# Shaping a nanobody against a DUF1508 domain-containing protein

The surface covered by the binder combined helices, loops and a short stretch of strand on a DUF1508 domain-containing protein. It offered a mixture of acidic, basic and nonpolar side chains.

Target sequence: MGKFAIKPTNDGKYMFNLIANNNQVICTSQTYTSVANCKVGAESVRKNCAVDVEDQTVEGYEVLKNPKYEMYTDAGGKYRFRLKASNGEIVAASQAYADKASCLKGIRSIGSHAPDAEIVVIEPEE

Starting nanobody sequence: QVQLVESGGGLVQAEGSLRLSCLVSGDTFSDAIIGWYRQAPGKQREFVARITSNGYTLYADSVRGRFTISKDNSKKTLYLQMGSLQPEDTAVYYCRLLDLGIYWGQGTQVTVSS

Predicted complex (target, then binder):
Amino acid sequence: MGKFAIKPTNDGKYMFNLIANNNQVICTSQTYTSVANCKVGAESVRKNCAVDVEDQTVEGYEVLKNPKYEMYTDAGGKYRFRLKASNGEIVAASQAYADKASCLKGIRSIGSHAPDAEIVVIEPEE
Amino acid sequence: QVQLVESGGGLVQAEGSLRLSCLVSGDTFSDAIIGWYRQAPGKQREFVARITSNGYTLYADSVRGRFTISKDNSKKTLYLQMGSLQPEDTAVYYCRLLDLGIYWGQGTQVTVSS
């Protein structure tokens, strides 16, 4: 299955990627001040990985309660998603996708990989 | 080209049981995230239960322990076994599938009388 890869950021904080079986990054976390908080964030993705999708690309879309995925178009016209926990915190965000189907496939991939994904900590290079 | 047809709704007394089915026609059923939502009169549609391709299940707190979601990939059918039904479970129940698109069924009415 996939993995949550926790690694340090340049500012002395931590972040994770959820990585699929084919080594593709499915989603990326915000930064956290500690590895422990980053693990809590990864567990939040695991808990929320199959929640509903708010499709903001449709005019007049229904606003859903958290937790949810939000799918939207960025300034360049590409599709993206973010996963919000019950408190509204963004626990995961995607890359840009050229079309809606690919974006939805990314969300499906989180649902398939996150439940069983091992959390691993990547040591920083010196 | 994906169609979802719910069935199994009806009138049931409180504390009773009911089993809903959702037949999916179209491409791949086994790879999709599929689940149940419900909408009571005058309320917004709410999540009930969901199952992923690898069998991971998620339930709304209000139904945990009373409802069981399952699927049969060979029959392309999603099920919701509902037990210990209460009047507040009265709603139209919808099947929802997420694959390369988001698809909804037409809904089936469940009415729980006291």

Nothing was tested at the bench: all structures and effects on binding were computed. Residues were numbered sequentially along each chain, not by an antibody convention. Each design was made from, and compared with, the best one so far, called the baseline. CDR1, CDR2 and CDR3 denote the nanobody's binding loops.

## 1. Y56→R

Arginine replaced the binder's Y56 in CDR2, whose contacts were unknown because the starting nanobody could not be placed reliably. In the Y56→R variant, predicted binding was weaker than in the baseline. Its placement was also uncertain, leaving no structural explanation, and the starting sequence stayed.

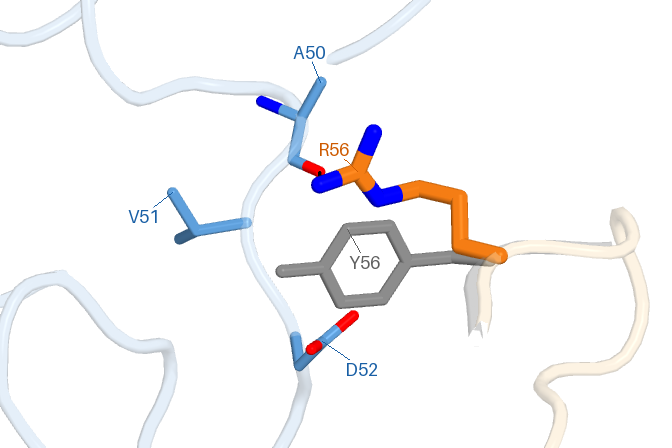
Y56→R near target A50, V51 and D52, with the old side chain gray, the new one orange and target residues blue. Dashes in these pictures mark polar contacts in a single prediction; the text counts only contacts that most of the models share.

## 2. Y56→F and D99→S

The binder lost a hydroxyl at Y56 and a negative charge at D99 in CDR3, neither residue having known partners. Versus the baseline, this pair was predicted to bind far better, and it became the new baseline.

A defined pose emerged, with F56 against target C49 and P115 and the backbone of S99 hydrogen-bonded to target R108. A nonpolar ring plausibly suited cysteine and proline, although neither swap could be credited alone.

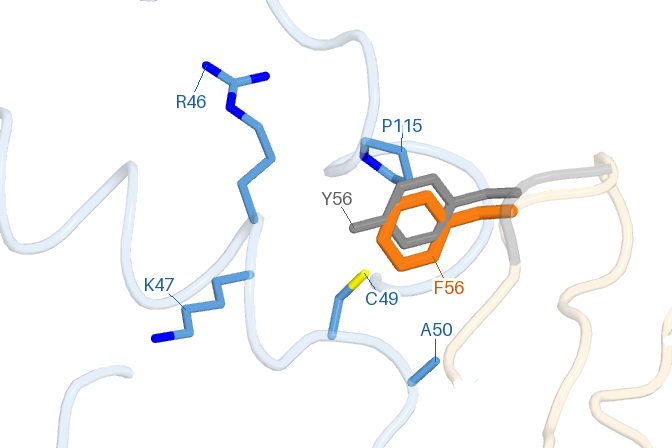
Y56→F near target C49, A50 and P115.

## 3. F56→K

Lysine replaced the binder's F56, which had rested on target C49 and P115. Were this swap adopted, the target would be held far more weakly, by prediction, so F56 stayed. No reliable pose remained, suggesting that a flexible, charged chain was a poor substitute for the ring on this nonpolar patch.

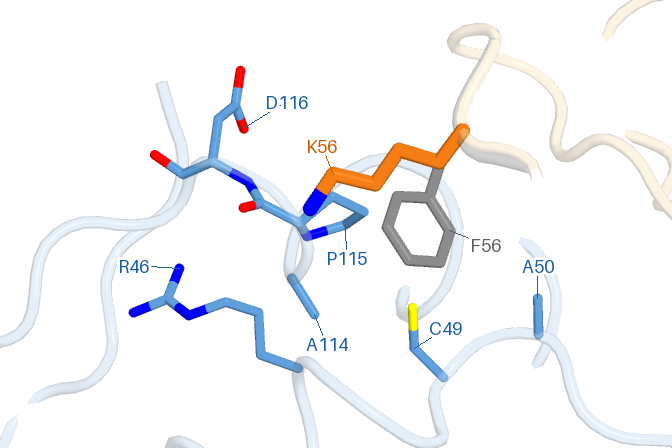
F56→K near target C49, P115 and D116.

## 4. L100→E

The binder's L100 in CDR3, which only grazed target A101, L104 and R108, became glutamate. The variant showed a gain in computed affinity and became the baseline.

E100 grazed the same residues, so contacts did not explain the gain. Possibly an acid suited the positive surroundings of target R108 better than a poorly buried leucine did.

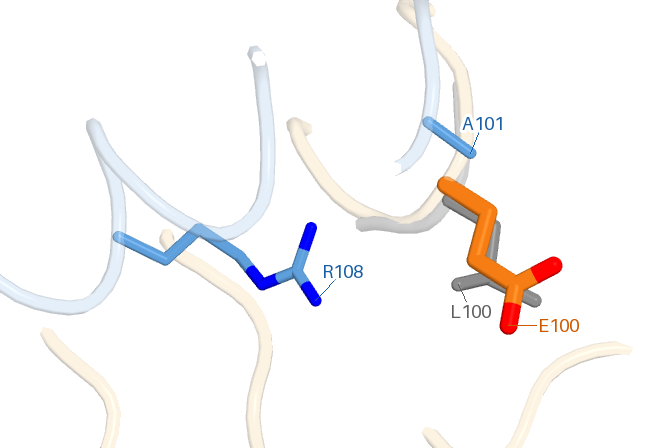
L100→E near target A101 and R108.

## 5. T52→Y and I102→W

Large aromatics replaced the binder's T52 in CDR2, which lay against target G111, and I102 in CDR3, which met target V53 and L104. The modelled complex was likely far looser than with the baseline, and both swaps were dropped. The binder had no dependable placement, perhaps because one or both rings crowded a close fit.

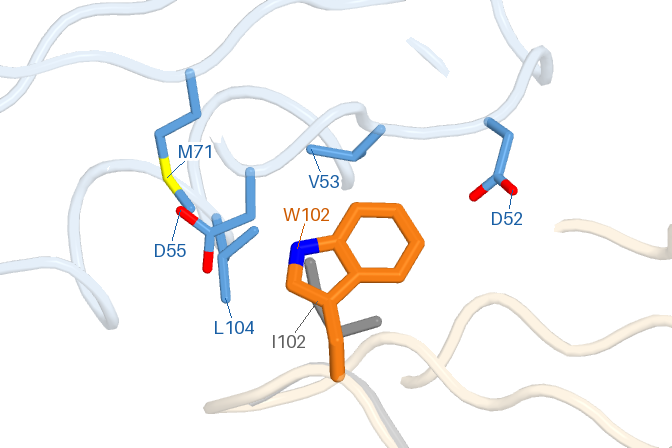
I102→W near target V53, D55 and L104.

## 6. F29→D

Aspartate replaced the binder's F29, a CDR1 residue without a lasting target contact. In this variant, predicted binding was far weaker than in the baseline, so F29 stayed.

D29 formed a salt bridge with target R108, but the pose shifted. Despite fresh contacts elsewhere, binder D31, Y37 and R50 lost their hydrogen bonds to target R108, D52 and A50, respectively. F29 may have supported the loop's shape from within.

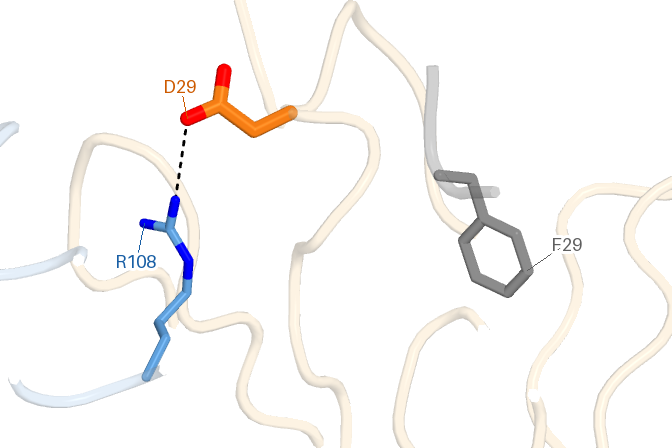
F29→D near target R108.

## 7. F56→I and S99→Y

The binder's F56, then touching target C49, A50 and P115, became isoleucine, while S99, bonded through its backbone to target R108, became tyrosine. Versus the baseline, the pair was predicted to bind far worse and was discarded. No trustworthy pose emerged. Losing the flat ring, adding bulk in CDR3, or both could have been responsible.

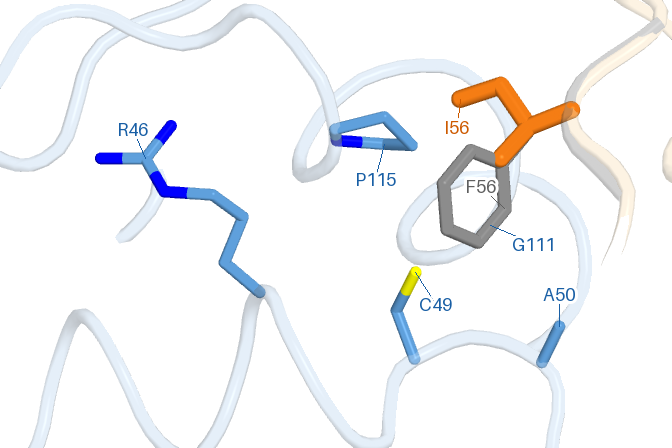
F56→I near target C49, A50 and P115.

## 8. A32→N and R96→L

Asparagine replaced the binder's A32 in CDR1, which brushed target R108. Leucine replaced R96 in CDR3, which packed against and salt-bridged target D52 and hydrogen-bonded to the backbone of target V53. With these swaps, the target was expected to be held far more weakly, so neither was kept.

The pose became uncertain. Leucine could not reproduce arginine's polar bonds, a plausible cause, though A32→N may have contributed.

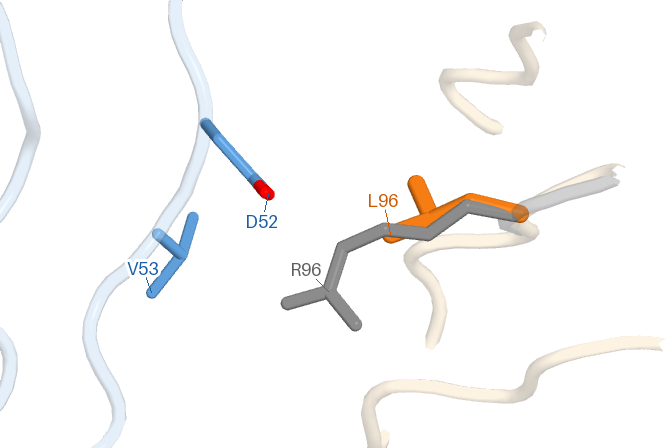
R96→L near target D52 and V53.

## 9. D31→S

Serine replaced the binder's D31 in CDR1, which held target R108 through a salt bridge and a backbone hydrogen bond. The variant showed a large loss in computed affinity, and D31 stayed.

S31 kept the backbone bond but not the bridge, and binder R96 stopped packing against target D52. The negative charge therefore appeared to be what made aspartate valuable here.

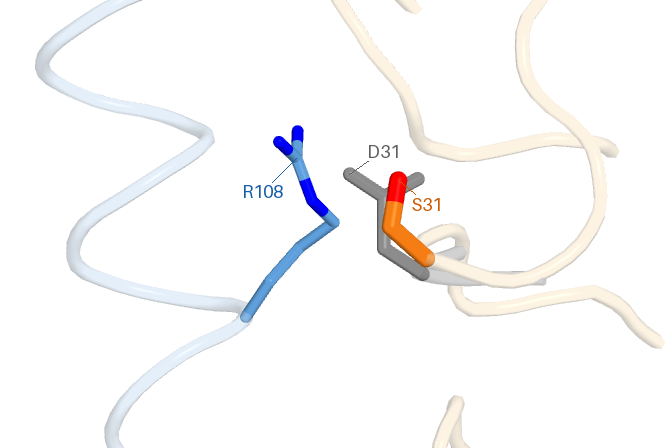
D31→S near target R108.

## 10. T52→Y

The binder's T52, which sat against target G111, became tyrosine, this time alone. The modelled complex was likely far looser than with the baseline, which stood.

Again the binder could not be placed reliably. Glycine lets a partner approach the backbone closely, probably leaving no room for a ring. This swap could account for design 5, leaving the effect of I102→W unknown.

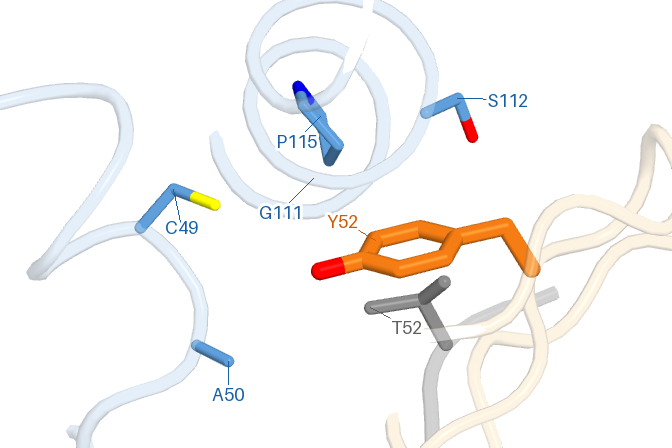
T52→Y near target G111, S112 and P115.

## 11. A32→K and I102→S

Lysine replaced the binder's A32, at the edge of target R108, and serine replaced I102, which leaned on target V53 and L104. In this variant, predicted binding was far weaker than in the baseline, and neither swap survived. With no settled pose, repulsion from target R108 and lost hydrophobic packing both remained possible causes.

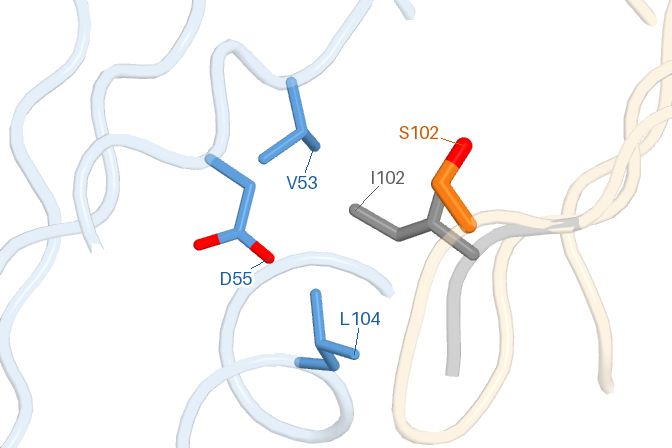
I102→S near target V53, D55 and L104.

## 12. R96→K and S99→D

The binder's R96, partner of target D52 and V53, became lysine, and S99, backbone-bonded to target R108, reverted to aspartate. Versus the baseline, the pair was predicted to bind far worse and was set aside.

K96 still salt-bridged target D52 but lost the packing there and the bond to target V53. Binder D99 and D31 both lacked backbone bonds to target R108, and a new bridge from binder E100 to target K105 did not compensate. Charge alone may have been insufficient at position 96, but the swaps were not separated.

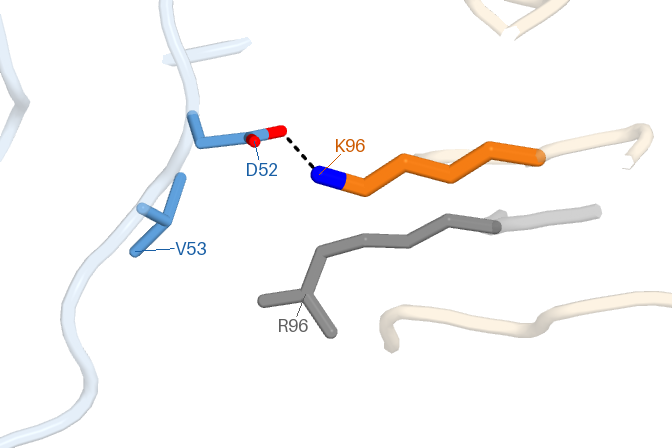
R96→K near target D52 and V53.

## 13. S53→E and E100→A

Glutamate replaced the binder's S53 in CDR2, which skimmed target S112, and alanine replaced E100, loosely touching target A101, L104 and R108. Had these swaps been adopted, the predicted hold on the target would have been far weaker, so the baseline stood.

E53 hydrogen-bonded to target S112 and framework contacts appeared, but binder Y37 and R50 lost their hydrogen bonds to target D52 and A50. Those losses may have outweighed the additions, whichever swap caused them.

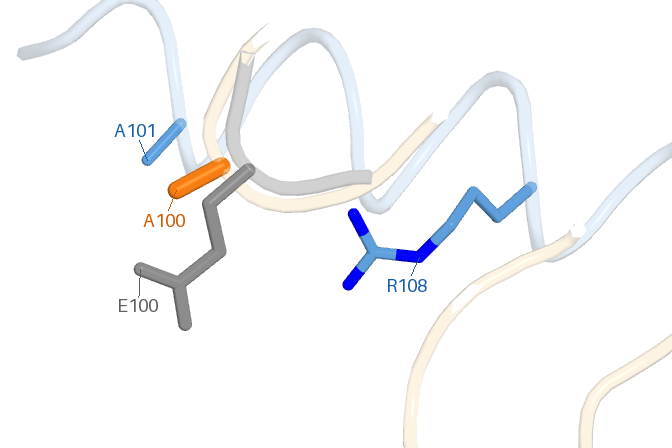
E100→A near target A101 and R108.

## 14. R50→I

Isoleucine replaced the binder's R50 in CDR2, which lay along target A50, V51 and D52 and hydrogen-bonded to the A50 backbone. The variant showed a loss in computed affinity, and R50 stayed.

I50 retained only packing with target A50. Binder Y37 lost its bond to target D52, and binder F56 exchanged target C49 and A50 for D116. Arginine's reach and hydrogen-bond donors probably suited this loop better.

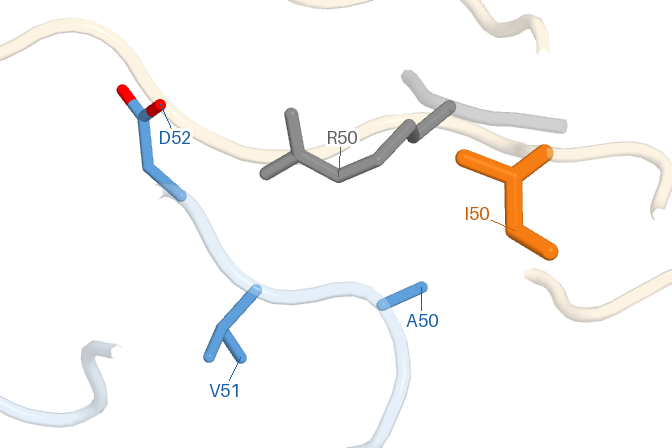
R50→I near target A50, V51 and D52.

## 15. I33→V

The binder's I33 in CDR1, packed against target R108, was shortened to valine. The modelled complex was likely far looser than with the baseline, so I33 was retained.

V33 still met target R108, and binder L58 reached target A50. However, binder R50 lost packing with target D52, as did F56 with target C49 and A50. The missing carbon may have helped seat neighbouring CDR2.

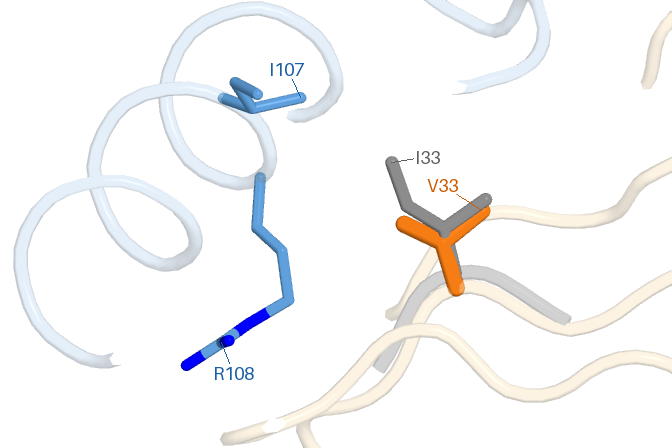
I33→V near target I107 and R108.

## 16. N54→K and L58→Y

In CDR2, lysine replaced the binder's N54, which touched target S112 and hydrogen-bonded to its backbone, and tyrosine replaced L58, which brushed target A50 and V51. In this variant, predicted binding was stronger than in the baseline, and both swaps were carried forward.

K54 preserved the contacts with target S112, while binder Y58 and I33 settled against target A50. Binder R50 traded packing for a salt bridge with target D52, and F56 exchanged target C49 and A50 for D116. A better fit around this target loop was a plausible reason, though neither swap was tried alone.

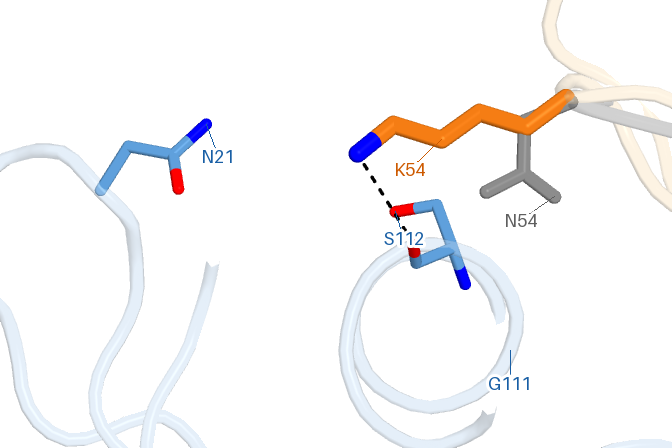
N54→K near target N21, G111 and S112.

## 17. F29→D and Y58→L

The binder's F29, without a steady partner, became aspartate, and Y58, resting on target A50, reverted to leucine. Versus the baseline, the pair was predicted to bind far worse and was dropped.

L58 only skimmed target C49 and A50. D29 bridged to target R108 as the pose shifted, and binder D31 and Y37 lost their hydrogen bonds to target R108 and D52. The resemblance to design 6 implicated F29→D without clearing Y58→L.

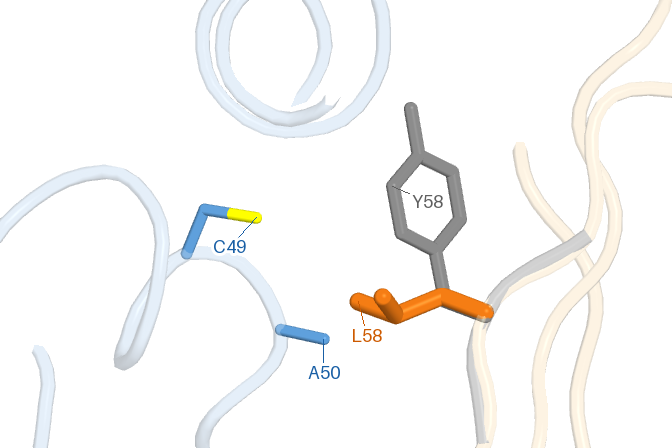
Y58→L near target C49 and A50.

## 18. S99→V

Valine replaced the binder's S99, whose backbone bonded to target R108. With this swap, the target was expected to be held more weakly, so serine stayed. The bond persisted, and contacts did not explain the loss. A small, neutral, polar residue may simply have suited this loop.

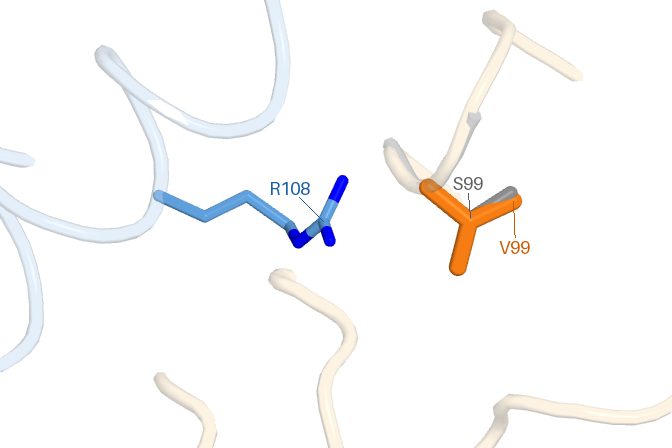
S99→V near target R108.

## 19. F29→D and I33→L

Aspartate again replaced the binder's F29, which had no consistent contact, and leucine replaced I33, which touched target A50 and R108. The variant showed a large loss in computed affinity and was not kept.

D29 packed against and salt-bridged target R108, but L33 made no lasting contact and binder D31 lost its backbone bond to that arginine. New bonds from CDR2 did not compensate. Leucine's different branching may have added to the cost of replacing F29.

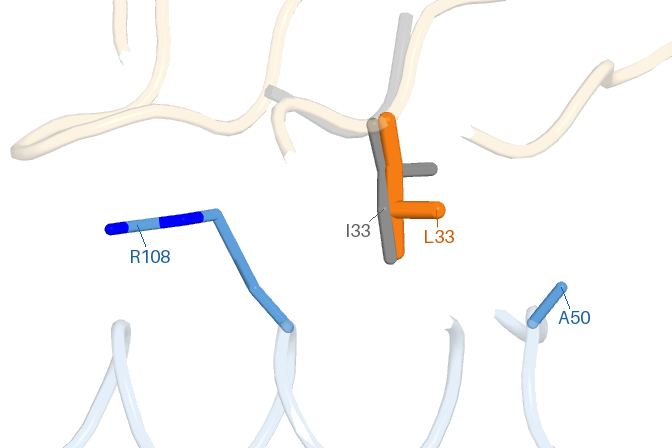
I33→L near target A50 and R108.

## The final design and what the target wanted

Design 16 was the best overall, carrying N54→K, Y56→F, L58→Y, D99→S and L100→E. It was predicted to bind far better than the start, with moderate confidence in its interface.

Final sequence: QVQLVESGGGLVQAEGSLRLSCLVSGDTFSDAIIGWYRQAPGKQREFVARITSKGFTYYADSVRGRFTISKDNSKKTLYLQMGSLQPEDTAVYYCRLLSEGIYWGQGTQVTVSS

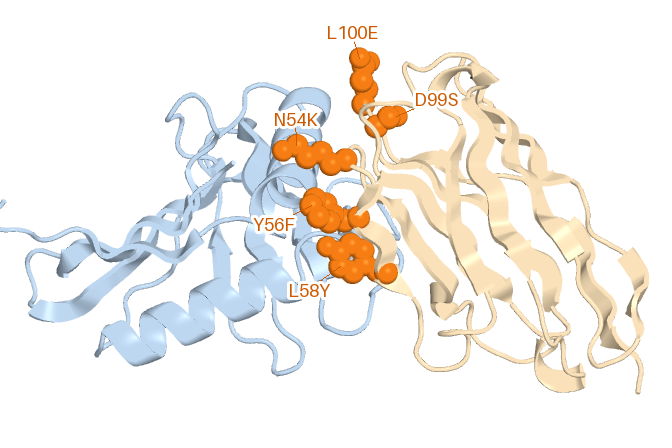
The final complex, with the target pale blue, the binder pale orange and side chains that differ from the start as orange spheres.

The predictions favored complementary charges at target R108 and D52. Target R108 was met by an acid at binder position 31, the backbone of S99, and packing from I33 and L98. Target D52 was met by binder arginines at 50 and 96 and the hydrogen-bonding framework residue Y37.

Around these, the favored binder placed aromatic F56 on target P115, Y58 on target A50, and aliphatic L98 and I102 on target V53 and L104. It kept compact T52 against target G111, K54 at target S112, and acidic E100 at the rim.

The predictions argued against a bulky ring at binder position 52, positive charge at 56, shortening I33, removing the charges at 31 or 50, and replacing F29 with an acid. They did not favor new salt bridges that came at the expense of established hydrogen bonds.